Interviewer: What surface does the binder cover on this target, a DUF167 domain-containing protein from Chloroflexota?

Designer: It covers the C-terminal helix and tail, a neighboring strand with its loops, and the end of another helix. Hydrophobic side chains lie there among both acidic and basic ones. All structures and binding effects here are computational predictions, with no experimental measurement behind them.

Interviewer: The target sequence, possibly one domain of the protein, is: MSEPRLHNGKKGAALTVRVVPGSEKDGIVAVLKDGTLKVGVQAQGEAVNNALLAFLAELFEVPVTKFEIVAGASGVDKLISVLDVDVQTVQEKVFARLQ

The starting antibody Fv is: VH: EVQLQQSGAELVKPGASVKLSCTASGFGDEIFATHWVKQRPEQGLEWIGRIIPDYSNVKYDPKFQGKATITADTSSNTAYLQLSSLTSEDTAVYYCARLPRPAYWGQGTTLTVSS VL: DIVLTQSQKFMSTSVGDRVSVTCKASQNVRDYLAWYQQKPGQSPKALIYSANSRASGVPDRFTGSGSGTDFTLTISNVQSEDLAEYFCQQNYSAPYTFGGGTKLEIK

Predicted structure:
Amino acid sequence: MSEPRLHNGKKGAALTVRVVPGSEKDGIVAVLKDGTLKVGVQAQGEAVNNALLAFLAELFEVPVTKFEIVAGASGVDKLISVLDVDVQTVQEKVFARLQ
Amino acid sequence: EVQLQQSGAELVKPGASVKLSCTASGFGDEIFATHWVKQRPEQGLEWIGRIIPDYSNVKYDPKFQGKATITADTSSNTAYLQLSSLTSEDTAVYYCARLPRPAYWGQGTTLTVSS
Amino acid sequence: DIVLTQSQKFMSTSVGDRVSVTCKASQNVRDYLAWYQQKPGQSPKALIYSANSRASGVPDRFTGSGSGTDFTLTISNVQSEDLAEYFCQQNYSAPYTFGGGTKLEIK
């Protein structure tokens, strides 16, 4: 994960995410060796992006308004920016959910 | 698919050190954590710590700091728990585990510390 | 440290009954709560993760519920093979502590 330059100089992170629509439950499926975060969501179709961001907001305990899909909005492979997060805190929340 | 195979039982003297191992199979392209858990008769389960080898990231319960050292060798898919300055309080079954989603547990290694 | 309290250390029941094992966290752990089953002489085995998700192969009679600080594992239609000790564990914040366990006995 990296810290892109953000609005108003606030800190943030960039996430590489592969979403898995139509999963049985919203949740982290895996973390790949390249750092890609696989996230399952129950939603399908046009609801997928909102469900994904809602899940990440709950996981990182950051308002959903702090998230932006900066690339890949129409596909399963996405680049997502998030503001006002500490990268180590984000990593620990992901690590707590590893299989 | 994931299997965790632990090293055999150990009988050691007080004051010694021991190094227990946990070898995993079924590691694909995914990162996972190996946890170590202590269980004494009638005292339940105690979380010792965990390592995420790909990130060289280790966390311990503070009450095991100085007692336990967790390491890993990614080339052999093996995690280790080293216990130092052994006392009778260290006599227990030690589990490695992939926790919590879903949990996979090794078979356990019995450590007996006896004079 | 987050303390998990399983207030019932022992529970006794009969085949066919419904039993509930409770776990109370000292702090809000959201849904970061797992349940394990340990039969005599065996390693722990996964039952529930994320408060209410059954692990693969776990029968439907095992149900997890609750969030925040109060969690319940419910076993409906108890079977003789359910004789075991049941532990909760939180994975919200390290150290990832366990509850003290609840031993279920079948009369």

How do we refer to the residues?

Designer: Numbering runs sequentially along each chain. H: marks the binder's heavy chain and L: its light chain, and residues without a prefix belong to the target. Each trial is made on the running best and compared with it.

Interviewer: The first swap is H:N57W. What happens?

Designer: The modelled interaction stays about the same. In CDR-H2, the asparagine rests against F95. Tryptophan keeps that contact and reaches Q91, while H:K59 loses touch with E92. The larger ring seems to fit without adding much, and the starting design remains the running best.

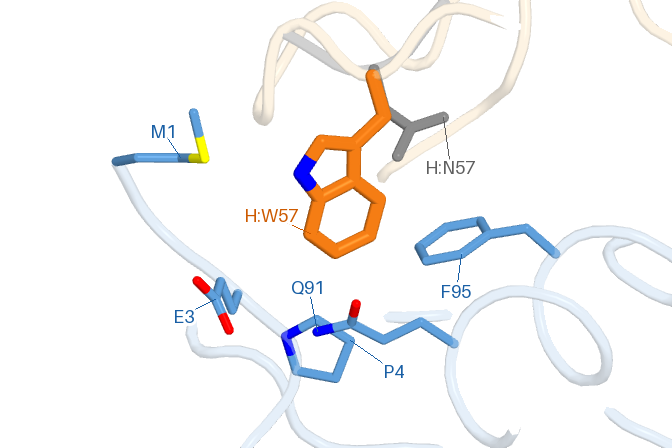
H:N57W is shown near Q91 and F95, with the old side chain gray, the new one orange and target residues blue. Here and below, any dashes link polar atoms that lie close in one sampled model; the text goes by what most predictions agree on, which may be fewer bonds.

Interviewer: How about H:P102T/L:N91Y?

Designer: The pair comes out level in the prediction and is not kept. In CDR-H3, the proline lies against Q99, whereas threonine finds no lasting contact. In CDR-L3, the asparagine's hydrogen bond to the A96 backbone gives way to a tyrosine that only grazes A96 and R97. Those losses don't explain the even result.

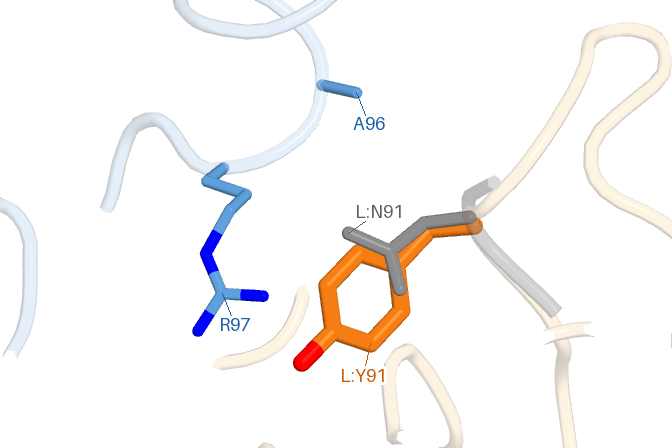
L:N91Y is shown with target residues A96 and R97.

Interviewer: And L:Y96P, also in CDR-L3?

Designer: It performs about equally in silico, so the tyrosine stays. That tyrosine hydrogen-bonds to E92 and leans on A96, and proline does neither. Some heavy-chain contacts also go, including the salt bridge from H:D54 to K33. However, L:Y92 gains packing and a backbone hydrogen bond with R97, which may compensate.

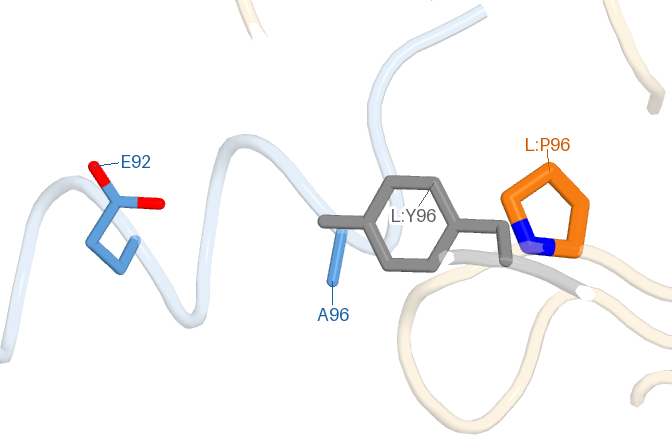
L:Y96P is shown beside E92 and A96.

Interviewer: What does H:Y55V do?

Designer: The prediction hardly moves, and the swap is dropped. This CDR-H2 tyrosine sits against F95, while the shorter valine has no stable contact with the target. H:P102 also leaves Q99. I infer that this aromatic contact is dispensable, perhaps because other residues also cover F95.

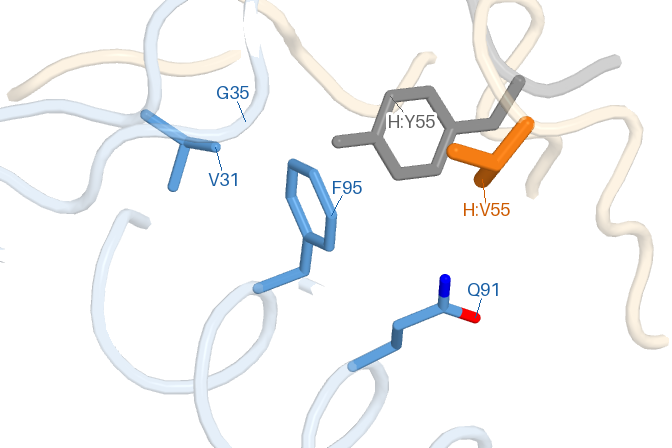
H:Y55V is shown with V31, G35, Q91 and F95.

Interviewer: What about L:Y96F?

Designer: It comes out neither ahead nor behind in the prediction. Without the hydroxyl there is no hydrogen bond to E92, and the ring only brushes A96 and Q99. As with proline, L:Y92 gains a backbone hydrogen bond to R97 and H:D54 loses its salt bridge. Both variants suggest that the tyrosine's bond to E92 is optional. The running best is unchanged.

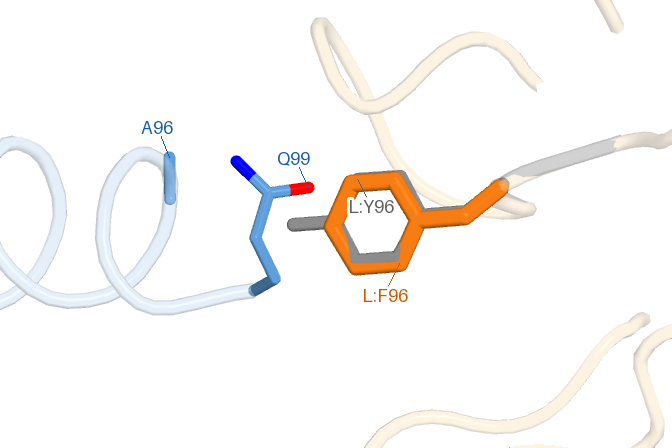
L:Y96F is shown near A96 and Q99, with the old binder laid onto the new pose.

Interviewer: How does L:Y32R fare in CDR-L1?

Designer: The modelled strength is essentially unchanged, so it isn't carried forward. Tyrosine lies against R97. Arginine does too, and adds a hydrogen bond to the A96 backbone, but it brings a positive charge close to that of R97. The new bond and the repulsion may roughly cancel.

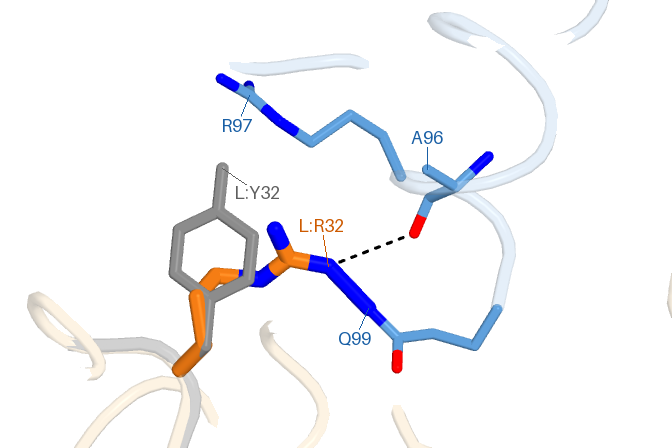
L:Y32R is shown with A96, R97 and Q99, with the old binder superimposed on the new pose.

Interviewer: Suppose the swap is H:Y55E.

Designer: That ties with the running best in silico and is set aside. Glutamate trades the tyrosine's contact with F95 for packing and a hydrogen bond with Q91. H:A33 now meets F95, while H:D54 loses its salt bridge to K33. Along with valine, this suggests that the position accepts quite different chemistry.

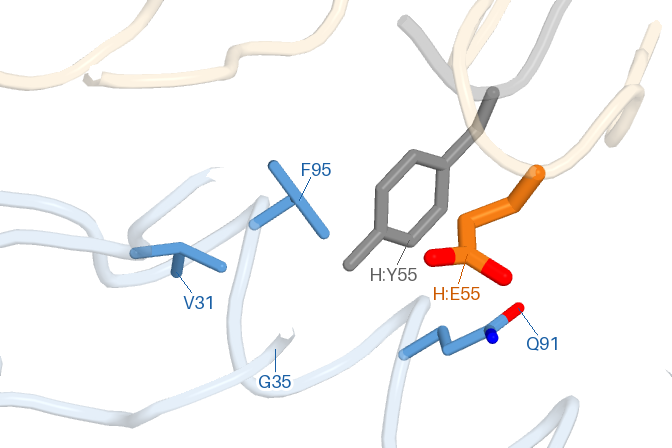
H:Y55E is shown among V31, G35, Q91 and F95.

Interviewer: What comes of L:R30H/L:Y32G?

Designer: The modelled interaction gets weaker, and the pair is discarded. L:R30 forms salt bridges with E58 and E61 and hydrogen-bonds to the E58 backbone, while L:Y32 lies against R97. Neither replacement holds a contact. Histidine is shorter than arginine and mostly uncharged, and glycine has no side chain, so CDR-L1 probably loses its grip. The trial can't apportion the cost between the swaps.

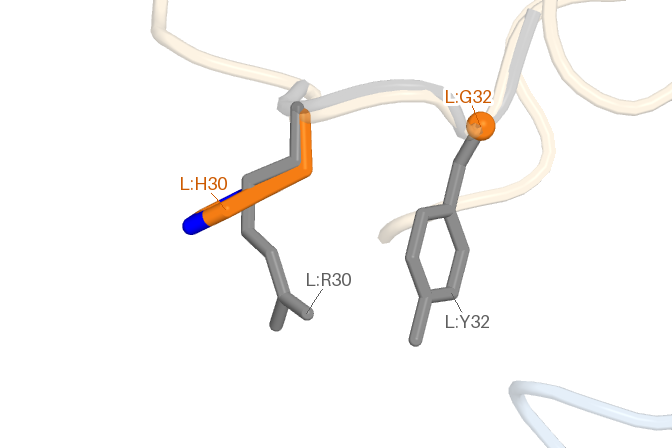
L:R30H/L:Y32G is shown with the old binder laid onto the new pose and no target residue near enough to draw.

Interviewer: And L:S50D, in CDR-L2?

Designer: It comes out ahead in the prediction and becomes the running best. Serine has a backbone hydrogen bond with K25 and also hydrogen-bonds to R97. Aspartate keeps the former, loses the latter and packs against K25. Elsewhere, H:R101 gains a hydrogen bond to the R97 backbone. The likely advantage is electrostatic, since a negative charge suits a spot near both a lysine and an arginine.

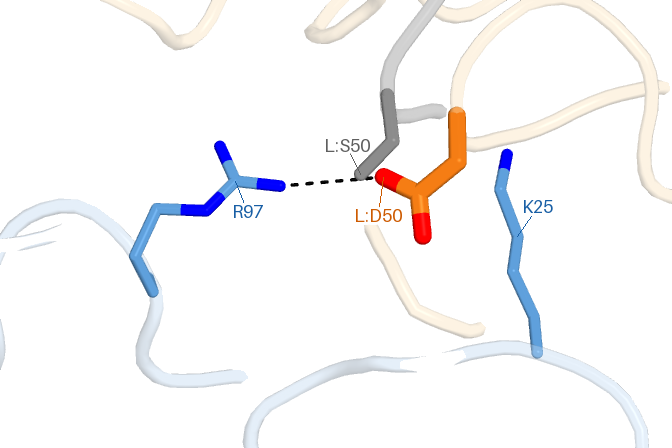
L:S50D is shown with K25 and R97.

Interviewer: On that background, what does H:Y55E/L:N91W give?

Designer: It underperforms badly in silico and is rejected. Beforehand, H:Y55 touches F95 and L:N91 hydrogen-bonds with A96 and R97. Afterward, the binder has no reliable placement, so there are no new contacts to read. H:Y55E alone is neutral on the starting design, which casts suspicion on the bulky tryptophan. But the background differs, and tyrosine is tolerated at L:N91 in another pair, so the cause is uncertain.

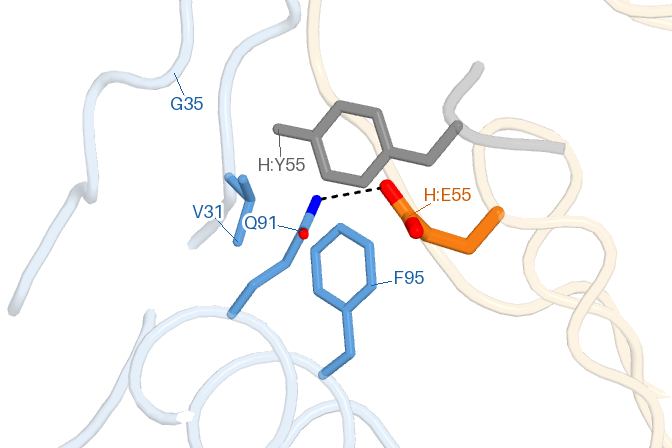
The H:Y55E swap of this pair is shown with V31, G35, Q91 and F95.

Interviewer: What is the result for H:I52E?

Designer: It falls far behind in the prediction, so isoleucine stays. This CDR-H2 residue nestles against F95 and L98, and with glutamate the model cannot settle on a pose. Burying a charge against hydrophobic side chains is costly, which plausibly explains the result.

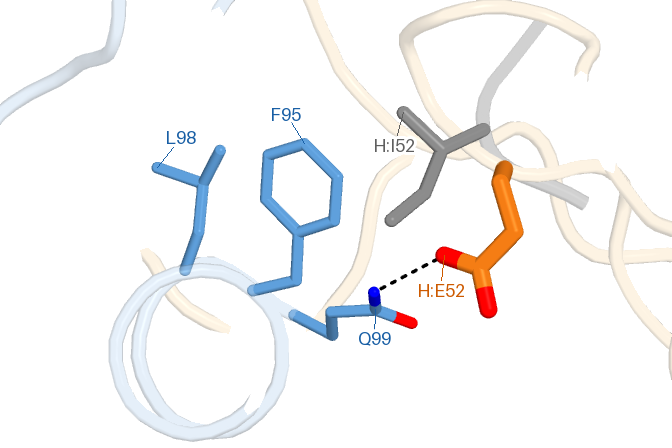
H:I52E is shown with F95, L98 and Q99.

Interviewer: How about H:E30D, in CDR-H1?

Designer: The modelled interaction gets stronger, making this the new running best. Aspartate has the same charge on a shorter side chain, and it rests on A30 just as glutamate does. Some hydrogen bonds elsewhere actually disappear, including the backbone link between H:A33 and Q99. The contacts don't account for this gain.

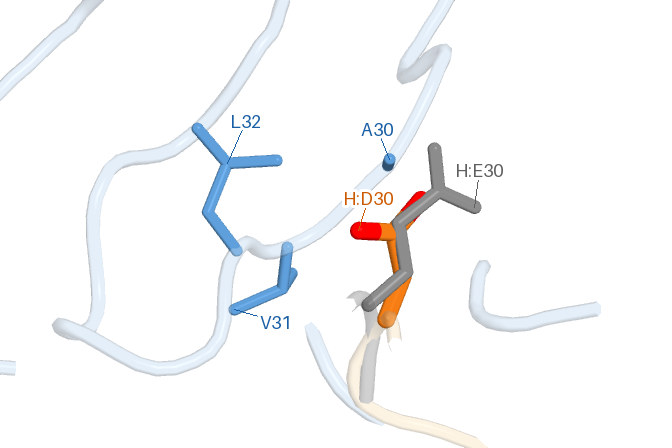
H:E30D is shown beside A30, V31 and L32.

Interviewer: What happens in CDR-H3 with H:P100Y/H:R101Y?

Designer: The pair outperforms the running best in silico and takes its place. H:P100 barely reaches L98, whereas its tyrosine replacement packs against R97. H:R101 hydrogen-bonds to the backbones of I28 and R97 but puts like charges close together, and the tyrosine there only skims Q99. Around them, H:F27 comes against Q99, and both H:A33 and H:P102 gain backbone hydrogen bonds with it.

Relief of repulsion, an aromatic partner for R97 and a better-held tail could all contribute. Neither swap can be credited alone.

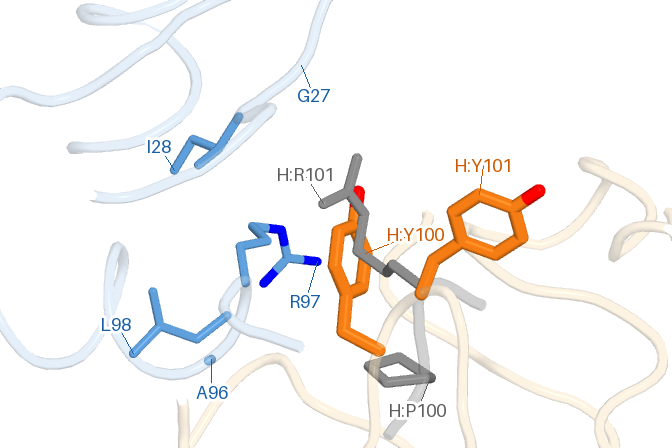
H:P100Y/H:R101Y is shown with G27, I28, A96, R97 and L98.

Interviewer: And H:R50M/L:Y49W?

Designer: The modelled interaction gets much weaker, and neither swap is kept. In CDR-H2, H:R50 forms a salt bridge with E92, while neutral methionine makes no steady contact. The framework residue L:Y49 lies against K25, but tryptophan meets Q99 instead. H:F27 and H:A33 lose their hold on Q99, and new heavy-chain contacts with F95 and Q91 suggest a shifted fit. The lost charge pair, the larger ring or both could be responsible.

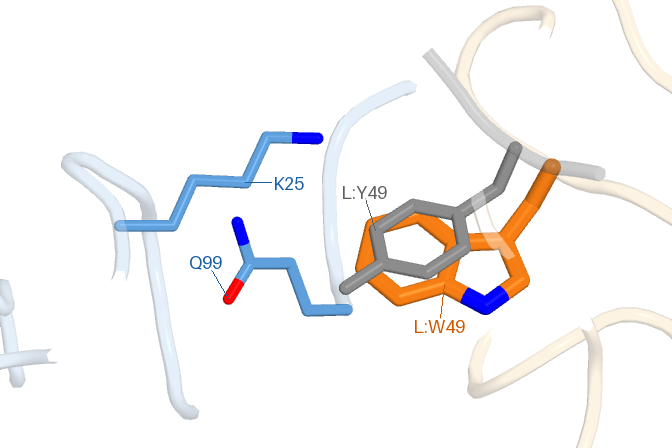
L:Y49W is shown with K25 and Q99.

Interviewer: What does H:A33G do in CDR-H1?

Designer: It comes out far behind in the prediction, so the running best stands. Alanine makes a backbone-to-backbone hydrogen bond with Q99, while glycine just brushes L98. H:F27 and H:P102 also lose contacts with Q99, and L:D50 loses the salt bridge it now has with R97. Glycine has the same backbone bonding groups, so I suspect that added flexibility or the missing methyl unsettles the fit around the tail.

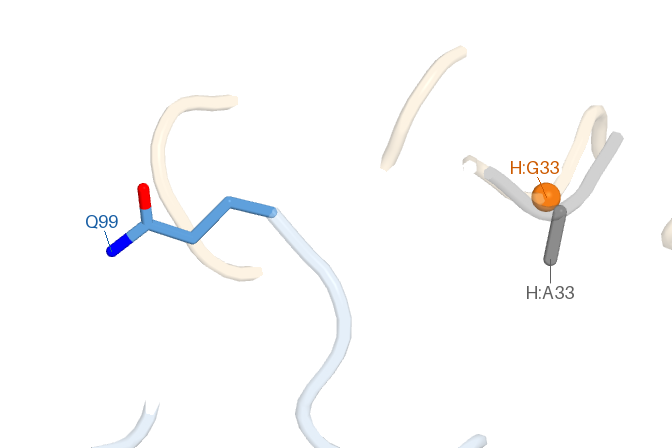
H:A33G is shown with Q99.

Interviewer: Which design is best overall?

Designer: The one carrying H:E30D/H:P100Y/H:R101Y/L:S50D. It far outperforms the starting design in silico, and its interface is predicted with confidence.

Its sequence is: VH: EVQLQQSGAELVKPGASVKLSCTASGFGDDIFATHWVKQRPEQGLEWIGRIIPDYSNVKYDPKFQGKATITADTSSNTAYLQLSSLTSEDTAVYYCARLYYPAYWGQGTTLTVSS VL: DIVLTQSQKFMSTSVGDRVSVTCKASQNVRDYLAWYQQKPGQSPKALIYDANSRASGVPDRFTGSGSGTDFTLTISNVQSEDLAEYFCQQNYSAPYTFGGGTKLEIK

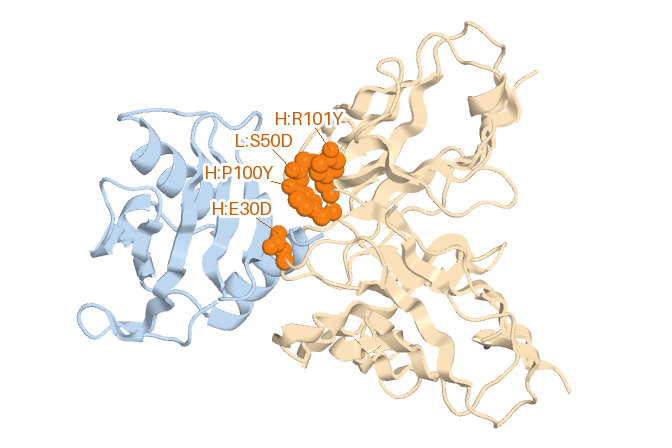
The whole final complex is shown with the target pale blue, the binder pale orange and the side chains that differ from the start as orange spheres.

Interviewer: So what does this target want from a binder?

Designer: The predictions favor a hydrophobic side chain at H:I52 against F95 and L98, and alanine at H:A33, whose backbone holds Q99. They favor an acid at L:D50, which bridges K25 and R97 in the final model, and the shorter acid at H:D30. Tyrosines at H:Y100 and H:Y101 are favored as a pair.

They also support keeping arginines at L:R30, facing E58 and E61, and at H:R50, facing E92, along with tyrosines at L:Y32 and L:Y49, though that evidence comes from paired swaps. H:Y55, H:N57 and L:Y96 look more permissive. Avoid an acid against the hydrophobic patch, glycine at H:A33 and stripping CDR-L1 of its contacts, and be wary of tryptophan at L:N91.